Designing a minibinder against ribosomal protein bS6

The target is bS6, a protein of the small ribosomal subunit, here from Alphaproteobacteria.

Target sequence: MNCYETVFIARQDLSPTQVDALIDRYKKIMNDFKGKTSKTEYWGLKKFSYPINKSERGHYALLSIEAPAEAIHEMERQMRLSEDVLRYMTVRVDGVDSSSPSVMMKYVKNNYGAYGPTGPANNIVE

The site is a largely hydrophobic face of its beta sheet, together with neighboring loops and a short helical stretch. The binder is a three-helix protein of 63 residues.

Starting binder sequence: MDELEFFRSAARQADDAQFEIIYALVSERGKKFAGDPEYAAEVRRIMAELDREVEERRRRQAQ

Structure prediction before any mutation:
């Protein structure tokens, strides 16, 4: 059982209910793999520093997760297929209830599809 | 390795969309731990570098 933080960006034109539904879907995946989502944070509809897919804003959400790696792989697979998720990133952390800035951030091993096509800078062996 | 140096390195190699996630993550951690002056100062230094990278990425997209 490992600790992760996943951030995803959802399309700006989603309603608050649709964003909640995305979050709930991914929480369910954690439960299905006998993990849990210990915390969710909604960071709001944020303006991008520059357009992404011709969008100027997106809904940012963070999930603090305690789950086996297989749960993360399935969640990211569904995010990759979703028309509503623009981008996602998962980082392995030392604890899900991180109250200290010294909690180490470790990337989930990237098979180039999990973090997008950008390559090895995001690929830290765990 | 310093976790903020980890973010700095990751941001340099990220595509435009992944960069936005990294930028937001550093910014939100800076807000969350603003009461730690050493950490806050490091976040400020990283954010200054990320802001310069934003300008460079904007120039590339405008071409």
């Amino acid at each position: 059982m490992n600790c992760y933080e996943t951030v995803f960006i959802a399309r700006q034109d989603l309603s608050p209910t649709q964003v909640d539904a995305l979050i709930d879907r991914y929480k369910k995946i954690m439960n299905d793999f006998k993990g849990k989502t210990s915390k969710t944070e909604y960071w709001g509809l944020k303006k991008f520093s520059y357009p992404i897919n011709k969008s100027e804003r997106g809904h940012y959400a963070l999930l603090s997760i305690e789950a086996p790696a297989e749960a993360i792989h399935e969640m990211e697979r569904q995010m990759r297929l979703s028309e509503d998720v623009l981008r996602y990133m998962t980082v392995r952390v030392d604890g899900v209830d991180s109250s200290s800035p010294s909690v180490m951030m470790k990337y989930v091993k990237n098979n180039y599809g999990a973090y997008g096509p950008t390559g090895p800078a995001n690929n830290i062996v765990e | 390795m310093d976790e903020l140096e980890f973010f700095r390195s990751a941001a340099r190699q990220a595509d435009d969309a992944q960069f936005e996630i990294i930028y937001a993550l550093v910014s939100e951690r800076g807000k969350k731990f603003a009461g730690d002056p050493e950490y806050a100062a490091e976040v400020r230094r990283i954010m200054a570098e990320l802001d310069r990278e934003v300008e460079e990425r904007r120039r590339r997209q405008a071409q």

All structures and changes in binding described here are computational predictions, and none has been measured.

Binder helix 2 lies across target strand residues V7, I9, W43, Y60 and R87 to M89. On one side, helices 2 and 3 meet the target loop from F48 to I52. On the other, helix 1 reaches target P101 and M105. Each trial mutates the best design so far, which at first is the starting binder. Target residues are always labelled as such, and all others belong to the binder.

1. E20F replaces a helix 2 glutamate that rests against target F48, S49, Y50 and I52 and hydrogen bonds to both the side chain and backbone of target S49. The mutation is predicted to be strongly deleterious. The variant has no reliable bound structure, so its contacts are unknown. A phenyl ring cannot supply those hydrogen bonds and may also crowd the loop.

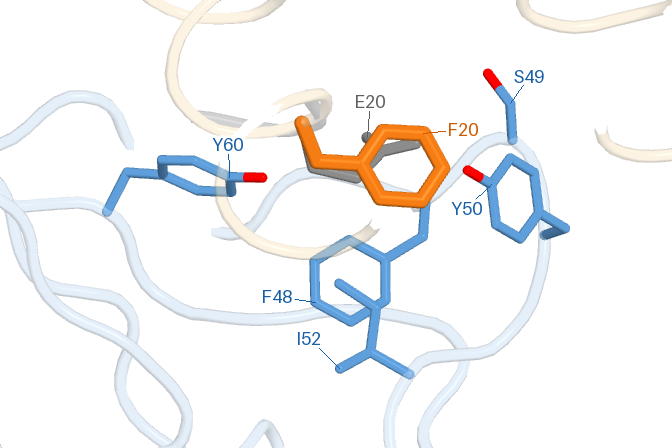
E20F is shown beside target F48, S49, Y50 and I52, with the old side chain gray, the new one orange and target residues blue. The close-ups each come from a single predicted structure, whose polar contacts are dashed; the text goes by what most predictions agree on, which may be fewer bonds.

2. E3F+Q13G+E28F alters helices 1 and 2. E3 contacts target P101 and M105, Q13 grazes target T118, and E28 lies against target W43 while forming a salt bridge with target K46. Together the mutations are predicted to be strongly deleterious, and the binder's placement becomes uncertain. Added aromatic bulk, lost charge or a helix loosened by glycine could each contribute.

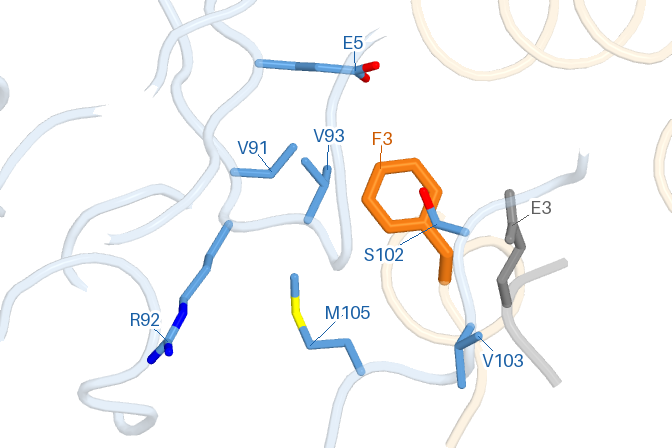
E3F is shown with target E5, V91, S102 and M105.

3. D2G+E20F+K32R combines the phenylalanine at the target S49 loop with two other mutations. D2 has no consistent partner, and K32 sits near the like charge of target K39. The set is predicted to be deleterious, again without a dependable structure. The penalty is milder than for E20F alone, suggesting that one or both companions partly offset it.

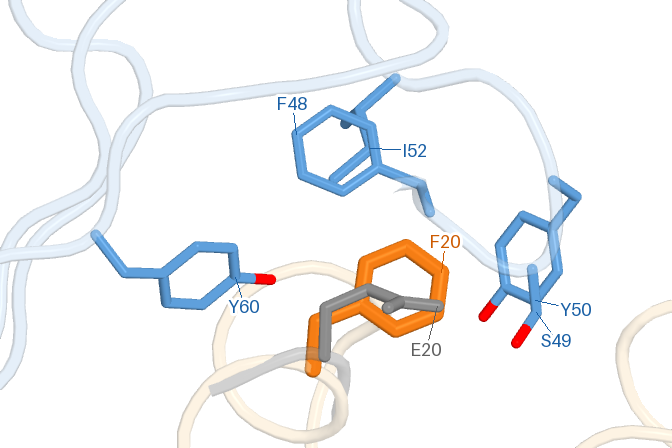
E20F is shown with target F48, S49, Y50, I52 and Y60.

4. D15N+I21T+Q61A changes D15, which forms a salt bridge with target R87; I21, which nestles among target V7, I9, R87, Y88 and M89; and Q61, which touches target Y50. A strongly deleterious effect is predicted, and no new contacts can be assigned. Asparagine removes a charge and threonine puts a smaller, polar group on a hydrophobic patch, but their effects cannot be separated.

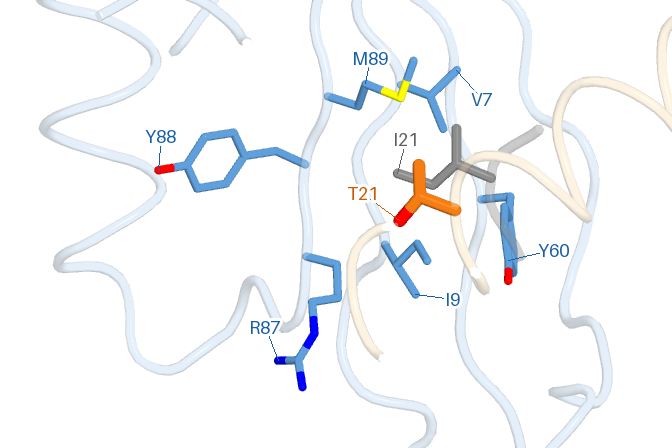
I21T is shown among target V7, I9, R87, Y88 and M89.

5. R57I replaces a helix 3 arginine that leans on target Y50. It is predicted to be deleterious, with the bound arrangement left in doubt. Arginine's long chain and flat guanidinium group can lie along an aromatic ring, and the shorter, branched isoleucine probably cannot do the same.

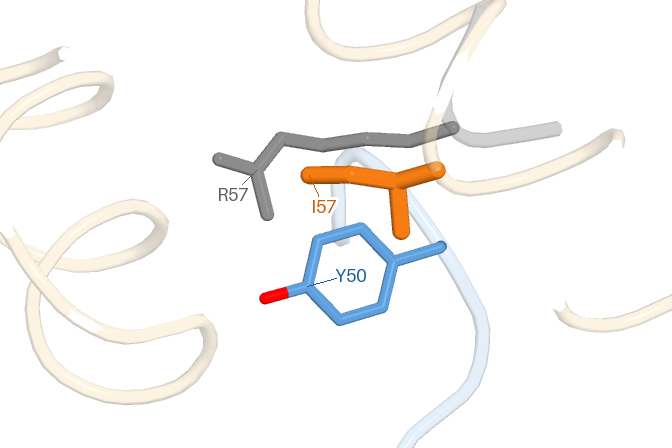
R57I is shown beside target Y50.

6. In D16P+R29A+Y39F, the original D16 touches target Y50 and hydrogen bonds to it through the binder backbone. R29 brushes target E5, P101 and M105, and Y39 rests on target P101. The combination is predicted to be deleterious. The binder shifts, so that P16 only grazes target Y50, A29 meets target M105 and V108, and F39 meets target V108 and K109. These contacts apparently fail to repay the losses, which include the salt bridge from D15 to target R87.

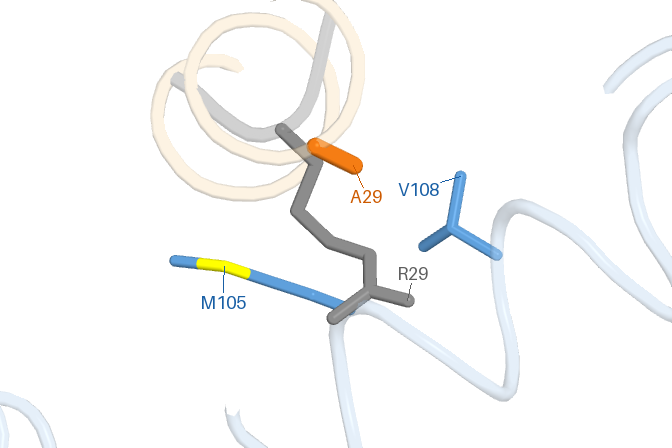
R29A is shown with target M105 and V108, the old binder superimposed on the new pose.

7. R29M+Y39Q+Q61I changes R29, in light contact with target E5, P101 and M105, along with Y39 on target P101 and Q61 on target Y50. This set is predicted to be strongly deleterious. No trustworthy complex emerges, so contacts cannot tell us which mutation is responsible.

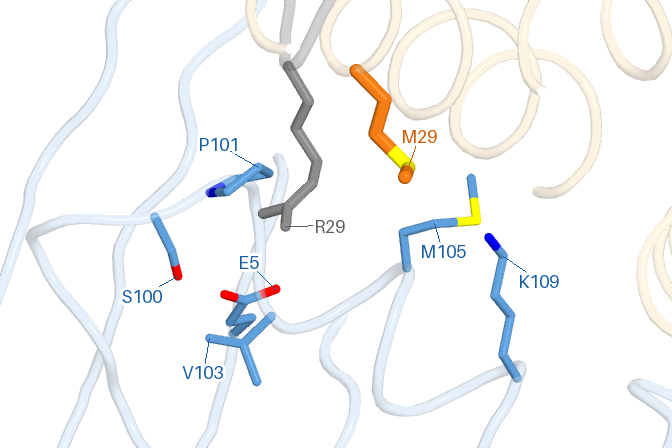
R29M is shown with target E5, S100, P101 and M105.

8. E3D+F7Y+D15V alters E3 and F7, both against target M105, and D15, the partner of target R87. The prediction is a strongly deleterious change, with no well-defined binding mode. Valine cannot form the salt bridge, although the shorter acid and the added hydroxyl in helix 1 may also matter.

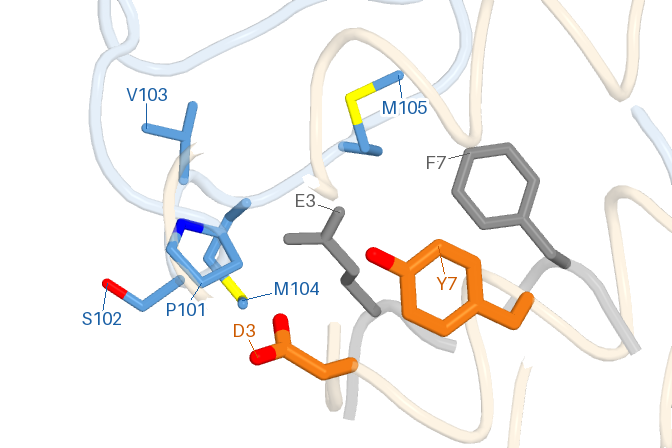
E3D and F7Y are shown near target P101 to M105, the variant superimposed on the earlier design's pose.

9. D15Q+Y39L+R58Y replaces D15 at target R87, Y39 at target P101, and R58, which touches target Y50 and hydrogen bonds to the backbone of target S49. It is predicted to be strongly deleterious, and the binder cannot be placed reliably. Disturbing polar anchors on both the sheet and the loop is a plausible cause.

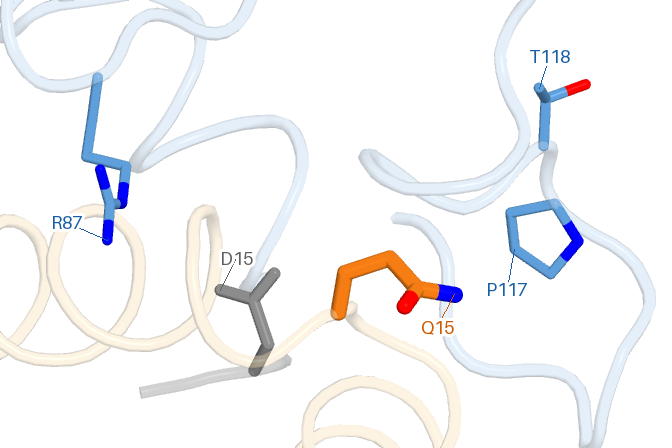
D15Q is shown with target R87, P117 and T118.

10. I22F enlarges a helix 2 residue that contacts target M89. The mutation is predicted to be deleterious. F22 lies against target V108 and Y112 instead, and the binder moves, costing D16 its backbone hydrogen bond to target Y50 and F33 its contacts with target S100 and P101. The ring seems too bulky for the original arrangement.

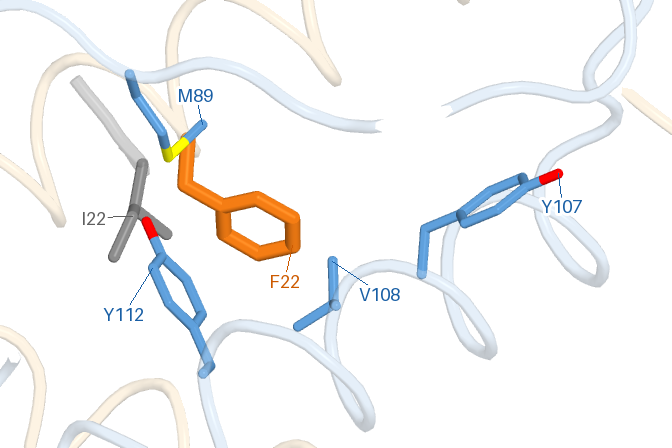
I22F is shown with target M89, Y107, V108 and Y112.

11. D2G+L25M+K32R changes the unengaged D2, L25 on target V7 and W43, and K32 near target K39. The combination is predicted to be strongly beneficial and becomes the best design so far. G2 lightly touches target S102 and V103, while M25 keeps leucine's partners and adds target V91. R32 forms a salt bridge with target E5, though it remains near target K39. Elsewhere, F6 gains target M89 and E20 hydrogen bonds to target Y50, while E28 loses its salt bridge. Flexible methionine may fit the sheet better and arginine may reach the acid more easily, but no mutation can be credited alone.

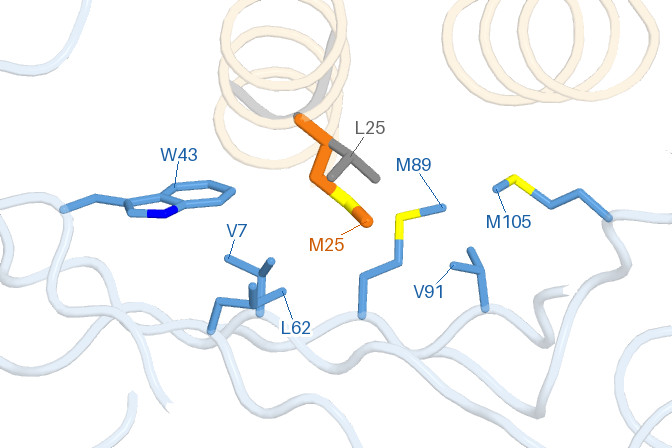
L25M is shown among target V7, W43, L62, M89 and V91.

12. F6S+D15E+E20D alters F6, whose partners now include target M89, V91 and M105, along with D15 at target R87 and E20 at the target S49 loop. It is predicted to be strongly deleterious, leaving no credible bound structure. Serine gives up hydrophobic surface, and both acids, though still charged, may now have unsuitable lengths.

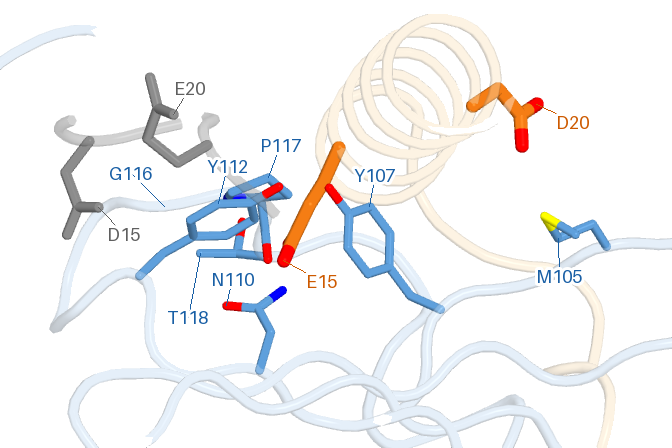
E20D and D15E are shown with target M105, Y107, Y112 and T118, the variant superimposed on the earlier design's pose.

13. D15Y changes only the loop aspartate paired with target R87. A strongly deleterious effect is predicted, and the binder's position is unresolved. This isolates position 15 and suggests that the salt bridge matters, although tyrosine's bulk or a disturbed turn into helix 2 could contribute.

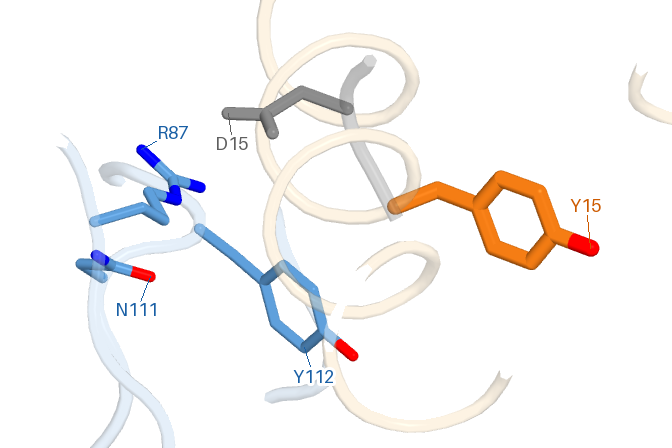
D15Y is shown with target R87, N111 and Y112, the variant superimposed on the earlier design's pose.

14. A17S adds a hydroxyl to a helix 2 residue that touches target I52 and R87. It is predicted to be strongly deleterious. S17 keeps both contacts and even hydrogen bonds to target R87, while target Y50 loses its hydrogen bond with E20 and its contact with R58. The new bond probably does not repay the cost of placing a polar group in largely nonpolar surroundings.

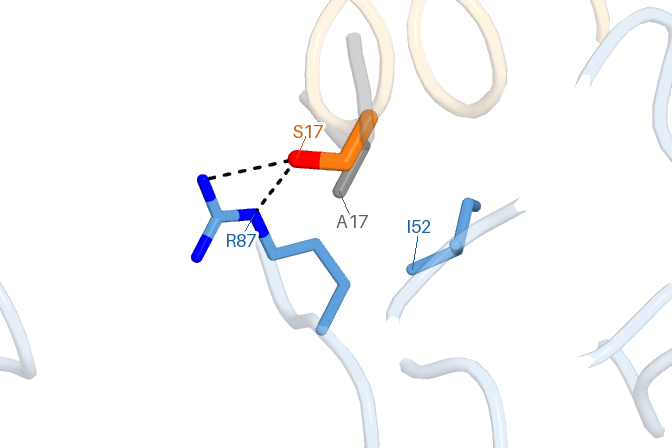
A17S is shown with target I52 and R87.

15. A17L puts a larger aliphatic side chain at the same spot beside target I52 and R87. The mutation is predicted to be beneficial and joins the best design so far. L17 additionally reaches target F48 and L86. D16 gains target I52 and now hydrogen bonds to target Y50 through its side chain rather than its backbone. E20 loses its bond to target Y50 here too, so that loss alone is unlikely to explain the serine result. Both outcomes fit a hydrophobic pocket that alanine only partly fills.

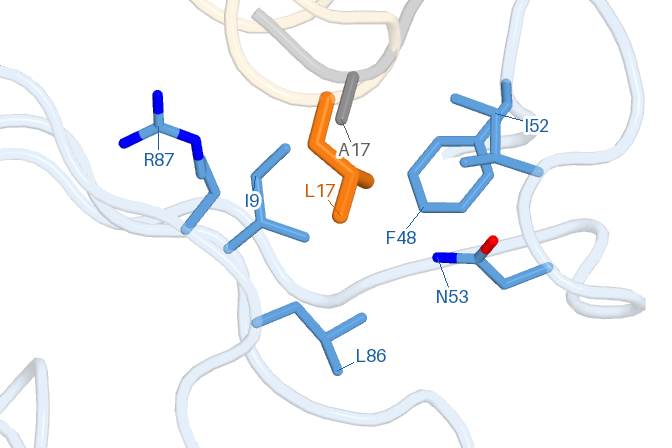
A17L is shown among target I9, F48, I52, L86 and R87.

16. M1I+D15K+Y39K changes M1, which has no lasting contact, D15 at target R87, and Y39 at target P101. The set is predicted to be strongly deleterious. The binder shifts, and none of the new side chains steadily engages the target. Replacing the partner of target R87 with a like charge is a likely cause, perhaps compounded by losing the tyrosine.

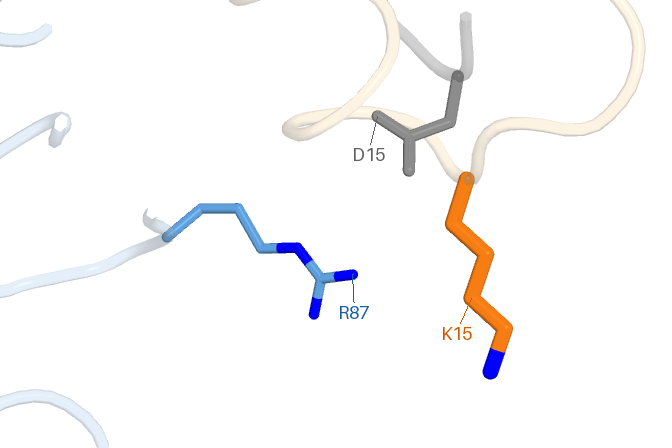
D15K is shown beside target R87.

17. D15N+E20D+I21L makes conservative changes to D15 at target R87, E20 at the target S49 loop, and I21 on the sheet. Together they are predicted to be strongly deleterious. N15 trades the salt bridge for a hydrogen bond to the backbone of target T118. D20 keeps its bonds to target S49 but loses target I52, and L21 retains all of isoleucine's partners. Hydrogen bonds from D16 to target Y50 and from Q18 to target R87 also disappear. The contacts point toward positions 15 and 20, without excluding an effect of leucine's shape.

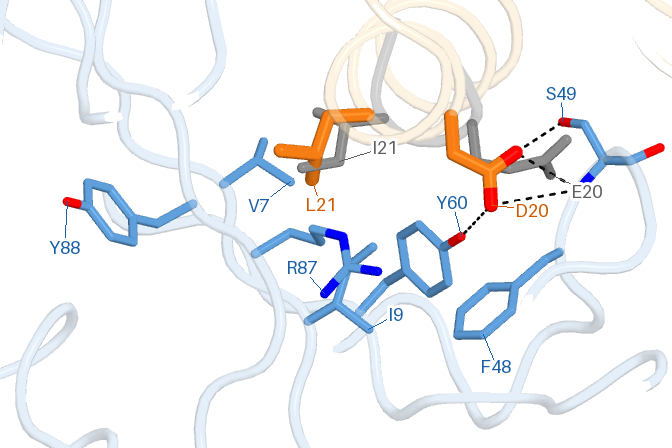
I21L and E20D are shown with target V7, I9, F48, S49 and R87.

The best design overall comes from trial 15 and carries D2G+A17L+L25M+K32R, a set predicted to be strongly beneficial relative to the start.

Final binder sequence: MGELEFFRSAARQADDLQFEIIYAMVSERGKRFAGDPEYAAEVRRIMAELDREVEERRRRQAQ

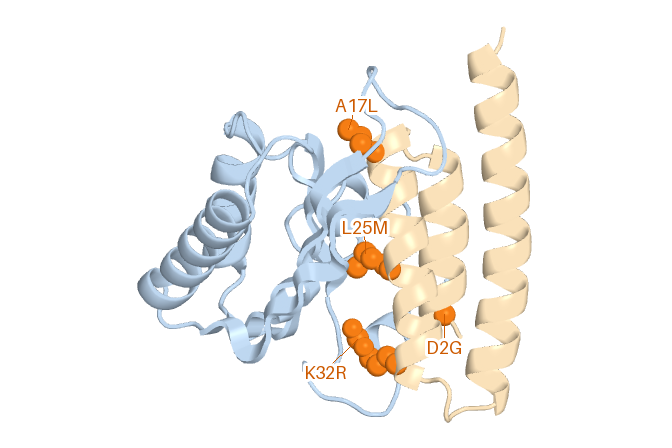
The whole final complex is shown with the target pale blue, the binder pale orange and the side chains that differ from the start as orange spheres.

What does this target want from a binder? The predictions favor a helix that presents aliphatic side chains to the sheet: leucine at 17 between target F48, I52 and L86, isoleucine at 21 over target V7 and I9, and isoleucine at 22 on target M89. They also favor methionine at 25, reaching target V91, and arginine at 32, paired with target E5, although these are supported only as a group with G2.

Around this core, the predictions favor keeping aspartate at 15 for target R87, glutamate at 20 for target S49, and arginine at 57 along target Y50. Aromatic F6, F7, F33 and Y39 cover the flank around target V91, P101 and M105, though none is tested alone.

The changes to avoid, by these predictions, are a small polar residue at 17, aromatic bulk at 15, 20 or 22, and a short branched residue at 57. Even conservative changes to the acids at 15 and 20 deserve caution, since every combination containing one is predicted to be strongly deleterious.